# Shaping a nanobody against holo-[acyl-carrier-protein] synthase

Our target is bacterial holo-[acyl-carrier-protein] synthase: MSNIHGIGVDQVNLNRVRKILKKSKSKFEARCFTNHEIEYANKFNDPAKRLGARFAAKEAVMKSLGKGWRELKWKEIEITGGGKPTVNLYGNASELAEINKIGTIHVSLSHENETAIAFVVSEVA

We start from this nanobody: QVQLQESGGGLVQPGGSLRLSCAASGTIFSLNTMGWYRQAPGKERELVASINSEGIALYAESVEGRFTISRDNVKNTLYLQMNSLKPEDTAMYYCRDKETKSWGQGTQVTVSS

The two are predicted to dock like this:
């Protein structure tokens, strides 16, 4: 059985995401999401749902990486896939995962009404 | 071609200090994240410290508070100051340019009573 390195959970209010997308779409997307994540979300009538879930997932991933996670940038963590999300790490997020000897990172996403939730488990490498 | 040359290794007693240097050429050193790795006999190579272009440093828990990574962007040189050395710090130490994925040849550090 693999050892758990860390756990992270986060949730986001989708109505708040929709307001941000109406007010500051380009800045929000450029700061927080990769082009792949933006393209994926734009396939759907309500992109806020997918972007919100990814935002919650990124924060949950950050928390699961351990000491030093507060220095990470949103775009350094990429959530891909629809059914079973995959986590890709770049920049300082990749460095932190390597130095803390983190292996597989598991993400589960759920939503109800106007709340998206992400749950993350990081394994020891 | 990127070239990385480590120096400063040697034999020290427990509690001693060493300073490793890594001279870099063939790259834009000031823009790259740099790292020090080590490999002890029978173990996998592990990252012990990294420093990005903005000077943000990260350390493995086993060396935090004892090791300090730094860079001199004028001399294109990466440093690792190693204090309070322990026998478990014995390893071959490697410099890496994380952007080009290039390795140095390594310098041996041996901590022995």
């Amino acid at each position: 059985m693999s050892n758990i390195h860390g756990i992270g959970v986060d949730q986001v209010n989708l109505n708040r995401v929709r307001k941000i997308l109406k007010k500051s779409k380009s800045k929000f997307e450029a700061r927080c999401f990769t082009n792949h994540e933006i393209e994926y979300a734009n396939k759907f009538n309500d992109p806020a749902k997918r972007l919100g879930a990814r935002f919650a997932a990124k924060e949950a991933v950050m928390k699961s990486l351990g000491k030093g996670w507060r220095e990470l940038k949103w775009k350094e963590i990429e959530i891909t896939g629809g059914g079973k999300p995959t986590v890709n790490l770049y920049g300082n997020a990749s460095e932190l995962a390597e130095i803390n000897k983190i292996g597989t990172i598991h993400v589960s996403l759920s939503h109800e009404n106007e709340t998206a939730i992400a749950f993350v488990v990081s394994e020891v490498a | 071609q990127v070239q990385l040359q480590e120096s400063g290794g040697g034999l020290v007693q427990p509690g001693g200090s060493l300073r490793l240097s890594c001279a870099a050429s063939g790259t834009i050193f000031s823009l790259n994240t740099m790292g020090w790795y080590r490999q002890a006999p029978g173990k996998e190579r592990e990252l012990v410290a990294s420093i990005n272009s903005e000077g943000i440093a990260l350390y493995a828990e086993s060396v935090e508070g004892r090791f300090t990574i730094s860079r001199d962007n004028v001399k294109n040189t990466l440093y690792l100051q190693m204090n309070s050395l322990k026998p478990e710090d014995t390893a071959m130490y490697y410099c890496r340019d994380k952007e080009t994925k290039s390795w140095g040849q390594g310098t041996q550090v041996t901590v022995s009573s």

Every structure here is a model, and every verdict on binding is a prediction computed from it, not a measurement.

## N52→D

With N52→D in place in the binder's CDR2 (numbering sequentially along the chain), predicted binding is weaker than for the starting design, our first baseline.

The original asparagine makes a hydrogen bond to the target's N92. With aspartate, the model cannot place the binder reliably, so we have no new contacts to inspect. Aspartate has nearly the same shape, but it is negatively charged and its side chain cannot donate a hydrogen bond. Either difference might matter in this particular sequence. We stay with the starting design.

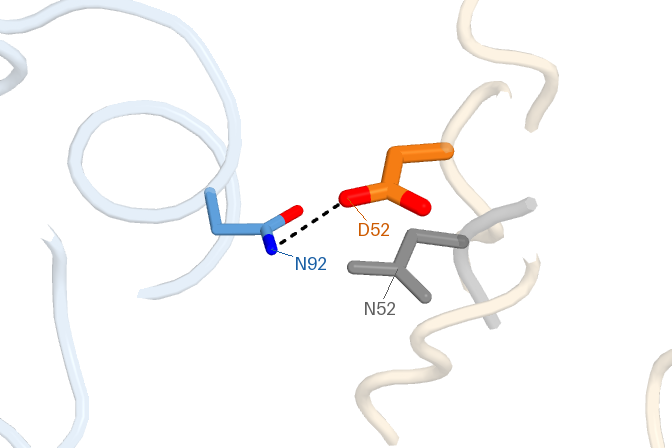
The binder's N52→D beside target N92, with the old side chain in gray, the new one in orange and the target residue in blue. The close-ups each come from a single predicted structure, whose polar contacts are dashed; the discussion ignores those that don't recur across predictions.

## L58→H + K98→S

When you put L58→H + K98→S into the binder, predicted affinity falls.

In the baseline, L58 in CDR2 rests against the target's E95 and L96, while K98 in CDR3 lies against target E95 and forms salt bridges with both E95 and E98. The variant has no dependable binding arrangement. Histidine makes a hydrophobic contact more polar, and serine removes a positive charge from beside an acidic helix. Both are plausible costs, but we cannot separate them, and we keep neither substitution.

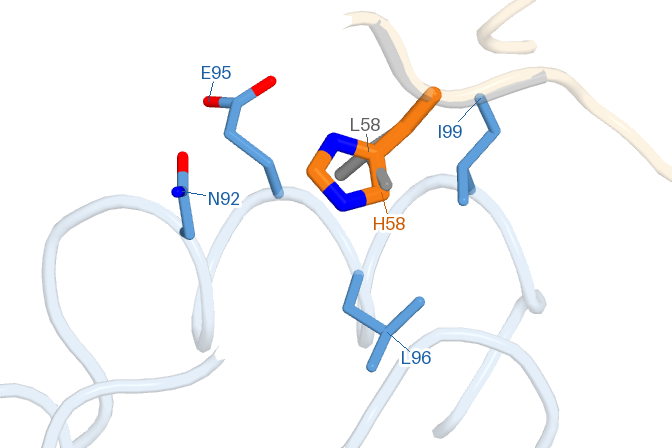
L58→H near target N92, E95, L96 and I99, with the variant superimposed on the baseline's pose.

## E99→Q

Here's what E99→Q does to this binder: it leaves predicted affinity about the same.

This CDR3 glutamate makes no lasting contact with the target, and neither does the glutamine that replaces it. You might expect that removing a negative charge would help against an acidic patch, but this position seems too little involved for that to matter. The baseline keeps E99.

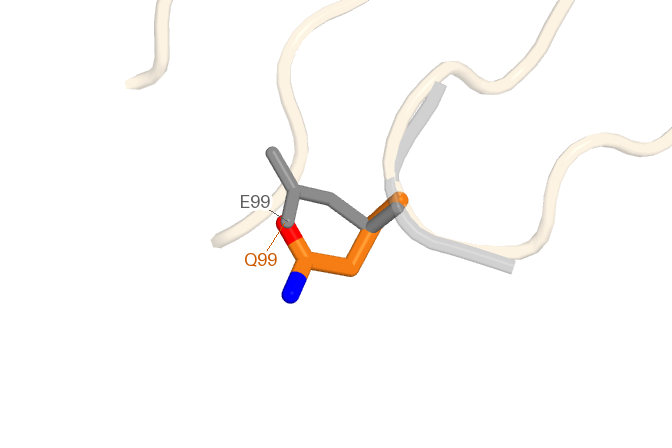
The binder's E99→Q, with no target residue near enough to show.

## S50→N

With S50→N in CDR2, modelled binding is weaker than for the baseline.

The binder's serine is hydrogen-bonded to the target's E95. Asparagine could in principle donate a similar bond, yet the model finds no convincing complex. One reading is that the longer side chain puts its polar group in an awkward place, at a site suited to something compact. We set this variant aside.

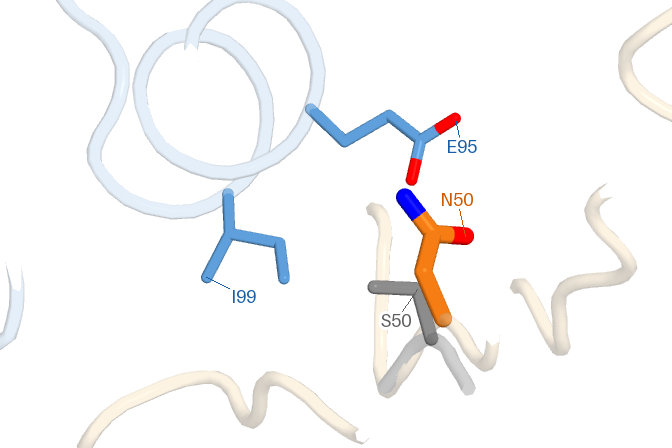
S50→N in the binder, shown with target E95 and I99.

## T33→Y + S50→R

Put T33→Y + S50→R into the binder, and computed affinity drops.

Both original residues meet the target's E95: T33, in CDR1, sits against it, and S50 supplies the hydrogen bond we just saw. After the substitutions, the binder's placement is uncertain. Arginine beside glutamate sounds attractive, but both new side chains are much larger than the old ones, and crowding may outweigh any favorable charge. We cannot tell which is responsible, and the baseline stands.

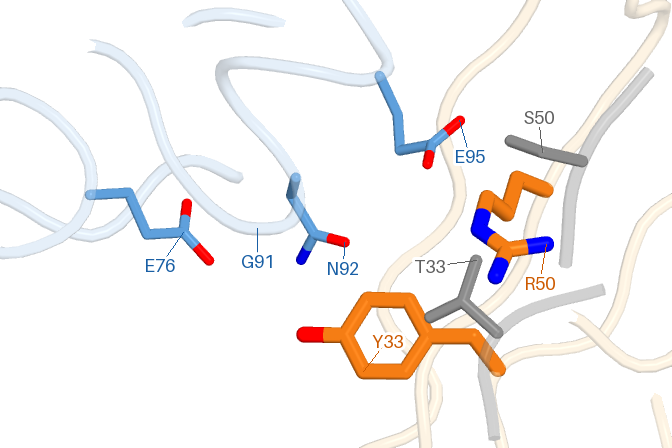
T33→Y + S50→R, shown with target E76, G91, N92 and E95.

## S50→T

Here's what S50→T does: it raises predicted affinity.

Serine's hydrogen bond to the target's E95 gives way to a packing contact between threonine and that same residue. The neighbors adjust too. The binder's L58 now reaches target N92, while the binder's N52 loses its hydrogen bond to N92.

Threonine adds just a methyl group, so it may fill a small space that suits asparagine and arginine poorly. Notice that the design improves while losing hydrogen bonds, which suggests that close fit matters more at this spot. T50 goes into the baseline.

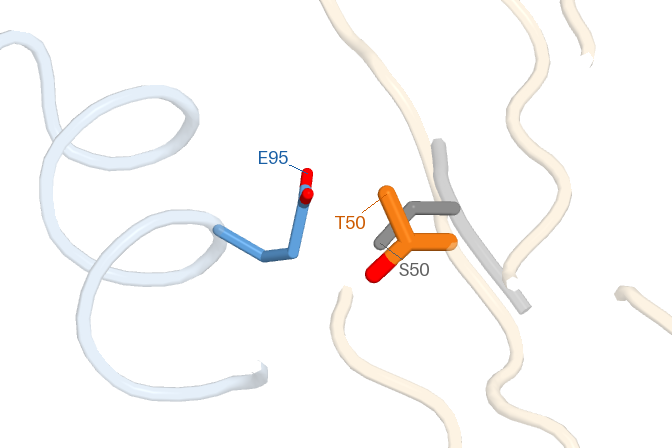
The binder's S50→T next to target E95.

## I56→P + Y59→L

With I56→P + Y59→L in place, binding is predicted to be far weaker than for our new baseline.

These CDR2 residues are at the fringe of the interface: I56 only grazes the target's E71 and N92, and Y59 just brushes its I99. Such light contacts hardly explain so large a loss, and the variant yields no trustworthy pose. Proline may distort the loop's backbone, or the tyrosine may support the nanobody's own structure. Neither substitution is carried forward.

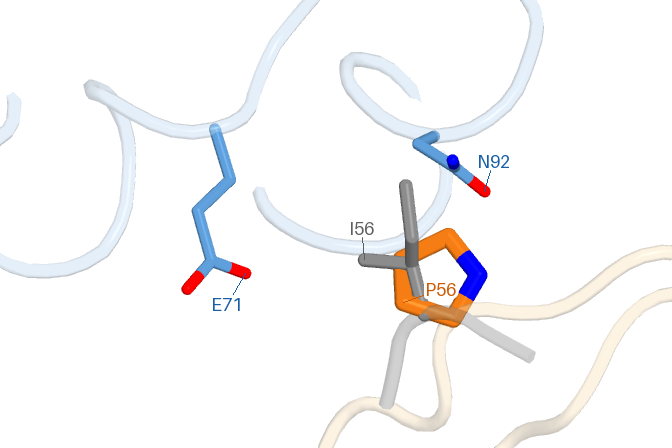
I56→P in the binder, with target E71 and N92.

## I28→D + N52→D

When you put I28→D + N52→D into the binder, predicted affinity rises.

Position 28, in CDR1, has no persistent contact with the target before or after. The visible difference is at binder position 52, where asparagine had been only skimming the target's N92. Aspartate now sits against that residue and hydrogen-bonds to it, presumably accepting a bond from its amide.

Remember that N52→D alone lowers predicted affinity in the starting design. There, asparagine already has a hydrogen bond, whereas with T50 that bond is gone, so aspartate may have something to restore. But D28 arrives at the same time, and we cannot assign the gain to either substitution. Both join the baseline.

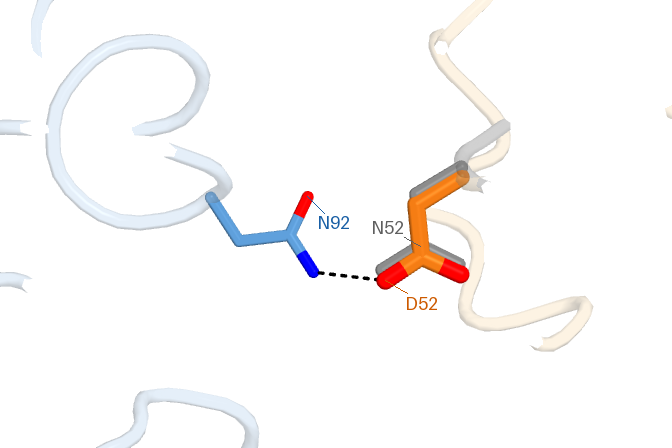
The N52→D substitution of this pair, beside target N92.

## D52→N + L58→V

Here's what D52→N + L58→V does to the binder: it lowers predicted affinity sharply.

In the baseline, the binder's D52 holds its hydrogen bond to target N92, and its L58 now nestles among the target's E71, N92, E95 and L96. The variant cannot be positioned with confidence. Returning to asparagine may give up that bond, and the shorter valine may fail to span the surface that leucine covers. Their shares of the loss are unknown, and we retain D52 and L58.

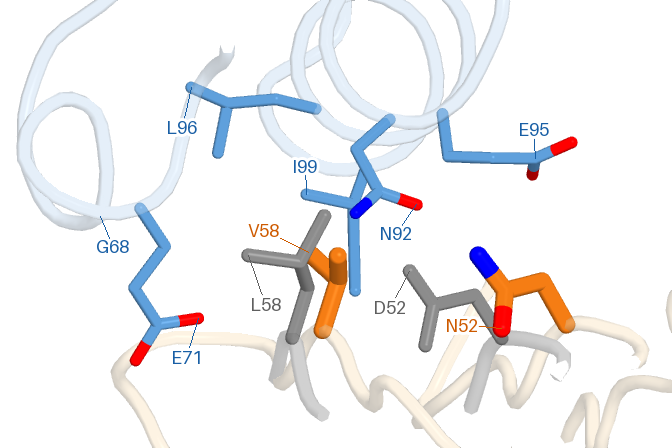
D52→N + L58→V, with target residues including E71, N92, E95 and L96.

## S53→K

With S53→K in CDR2, computed binding is stronger than for the baseline.

Neither serine nor lysine makes a stable contact with the target, so the contacts do not explain this gain. The added positive charge might offset the binder's neighboring D52 and E54, or interact at a distance with the target's glutamates, but that is conjecture. Because the substitution comes alone, we can at least credit it with the improvement. K53 enters the baseline.

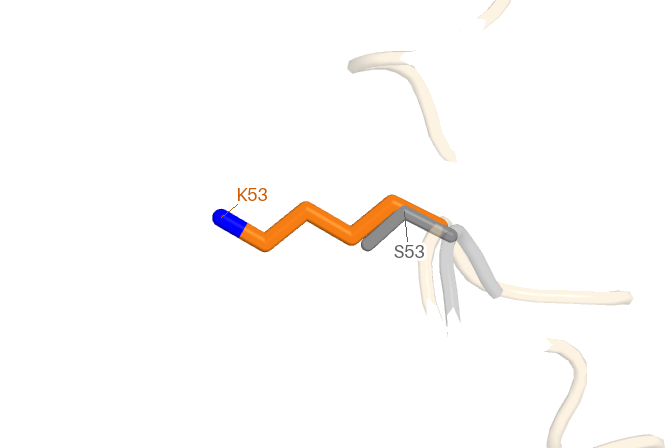
The binder's S53→K, with no target residue close enough to appear.

## T50→N + E54→I

When you introduce T50→N + E54→I, expected affinity falls steeply.

The baseline's T50 fits against the target's E95, and its E54, also in CDR2, forms a salt bridge with K73 in a target loop. The model gives no reliable complex for the variant. Isoleucine cannot make that salt bridge, and asparagine at position 50 has already fared poorly on its own. Both substitutions may therefore contribute, and we keep neither.

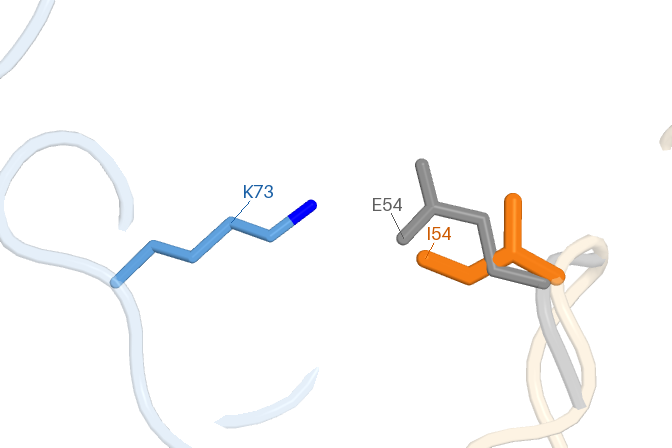
E54→I beside target K73, with the variant overlaid on the baseline's pose.

## L58→S

Here's the effect of L58→S: it greatly lowers modelled affinity.

This time binder position 58 changes alone. Leucine lies against the target's E71, N92, E95 and L96, and with serine the binder has no well-defined placement. Although much of that patch is polar, glutamate side chains have carbon segments that a leucine can lean on, alongside the hydrophobic target L96. A small, polar serine probably leaves that surface uncovered. L58 stays.

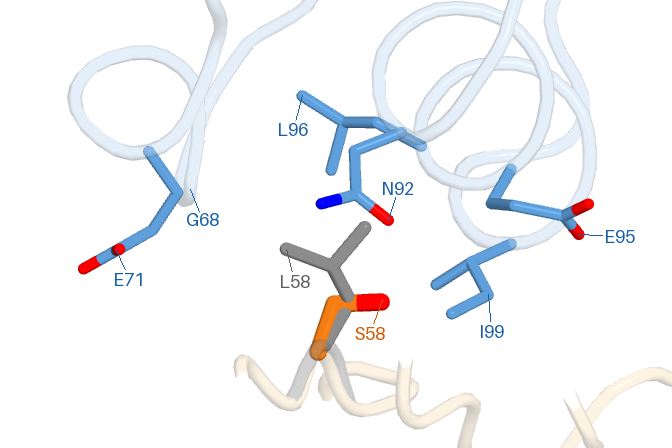
L58→S among target residues including E71, N92, E95 and L96, with the variant placed in the baseline's pose.

## T33→A

With T33→A in CDR1, predicted binding is far weaker than for the baseline.

Threonine presses against the target's E95, and the alanine variant has no credible bound pose. Alanine lacks both the hydroxyl and the branching methyl, so it may leave a gap beside that glutamate or give the binder's loop less support. A modest-looking contact can evidently mark a sensitive position. We keep T33.

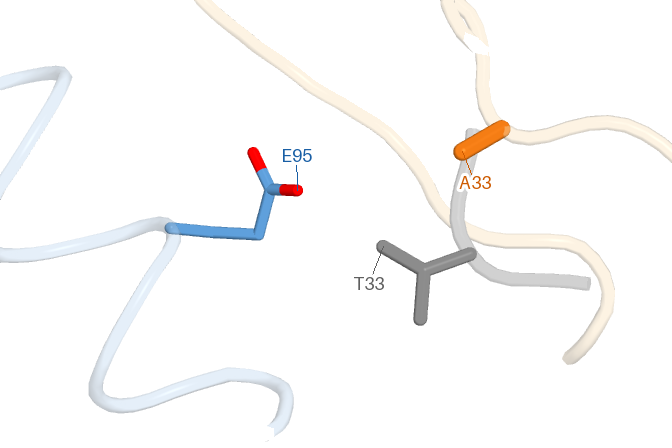
The binder's T33→A next to target E95.

## L31→I

When you put L31→I into the binder, predicted affinity roughly holds.

We are still in CDR1, close in sequence to T33, but neither leucine nor isoleucine engages the target consistently here. The substitution preserves size and hydrophobic character and only moves a branch point, which probably explains why so little happens. The baseline retains L31.

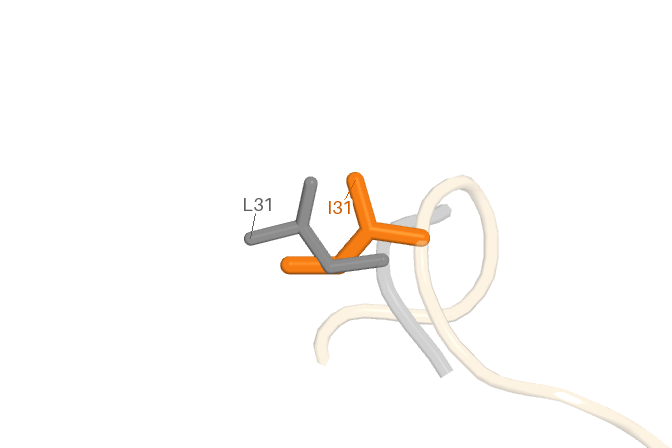
L31→I in the binder, with no target residue within drawing range.

## L58→A + Y59→R

Here's what L58→A + Y59→R does: it cuts predicted affinity by a wide margin.

Again we remove the binder leucine that covers the target's E71, N92, E95 and L96, now with the tyrosine that lightly meets target I99. No clear binding pose emerges. Given the serine result, shortening L58 could be enough to explain the loss, although the arginine may add a cost of its own. The baseline is unchanged.

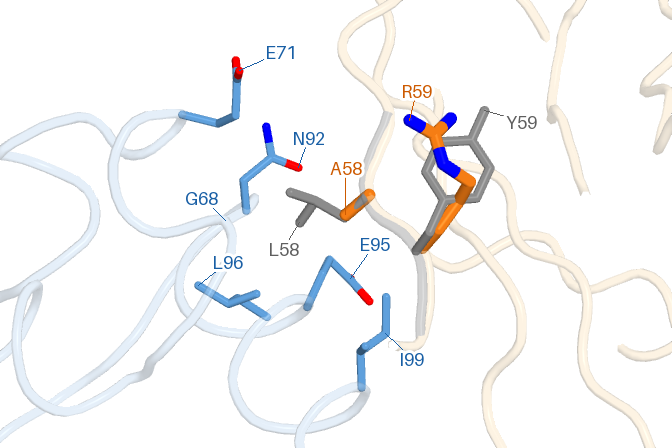
L58→A + Y59→R superimposed on the baseline's pose, with target G68, E71, N92, E95, L96 and I99.

## E54→R

With E54→R in place, modelled binding is weaker than for the baseline.

Here we can see both sides of the exchange. The binder's glutamate forms a salt bridge with the target's K73, whereas arginine puts a positive charge close to that same lysine. Trading attraction for repulsion is the likely reason for the loss, and E54 stays.

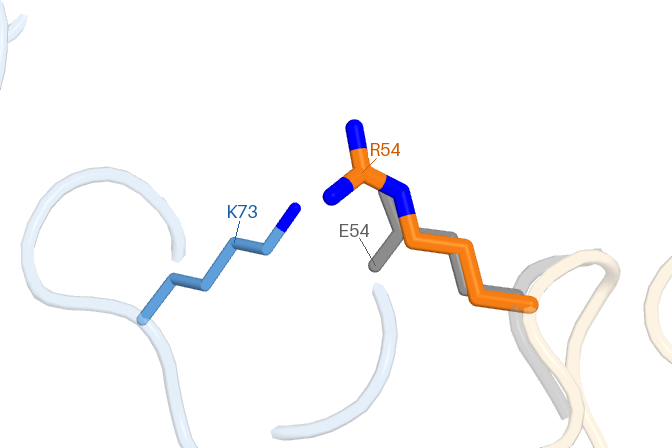
The binder's E54→R beside target K73.

## I28→D + S50→T + N52→D + S53→K

The best design overall carries these four substitutions. It is predicted to bind far better than the starting nanobody, and its interface is modelled with confidence.

Here is its sequence: QVQLQESGGGLVQPGGSLRLSCAASGTDFSLNTMGWYRQAPGKERELVATIDKEGIALYAESVEGRFTISRDNVKNTLYLQMNSLKPEDTAMYYCRDKETKSWGQGTQVTVSS

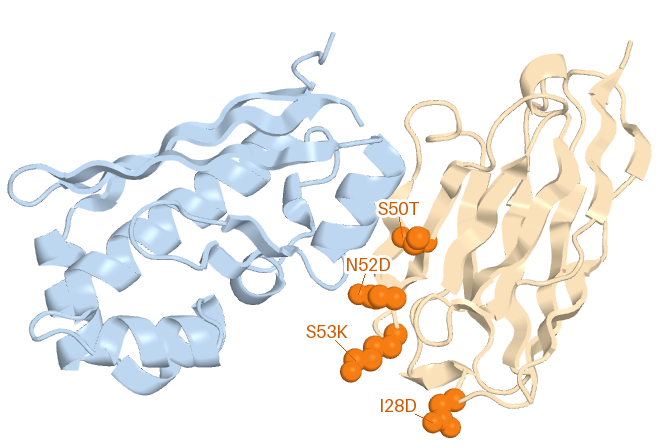
The whole final complex, with the target in pale blue, the binder in pale orange and the side chains from I28→D + S50→T + N52→D + S53→K as orange spheres.

So what does this target want? The predictions favor a close fit around its helical stretch from N92 to I99, with E95 at the center. On the binder, that means compact threonines at 33 and 50, a full-length hydrophobic leucine at 58, and probably the positive K98, which pairs with target E95 and E98. Aspartate at binder position 52 bonds to target N92, but is favored only in the company of T50 and D28. Lysine at 53 helps without an evident contact.

Around that center, the models favor complementary charge, with the binder's E54 facing target K73. The framework also takes part, though no variant tests it: binder E46 and E64 pair with target K101 and K67, binder Y37 hydrogen-bonds to target E98, and binder L47 covers target E98 and I99.

The predictions argue against shrinking the binder's T33 or L58, placing asparagine or a bulky residue at 50, and reversing the charge at 54. They also suggest caution with proline at 56 or the loss of Y59, although neither is tested alone.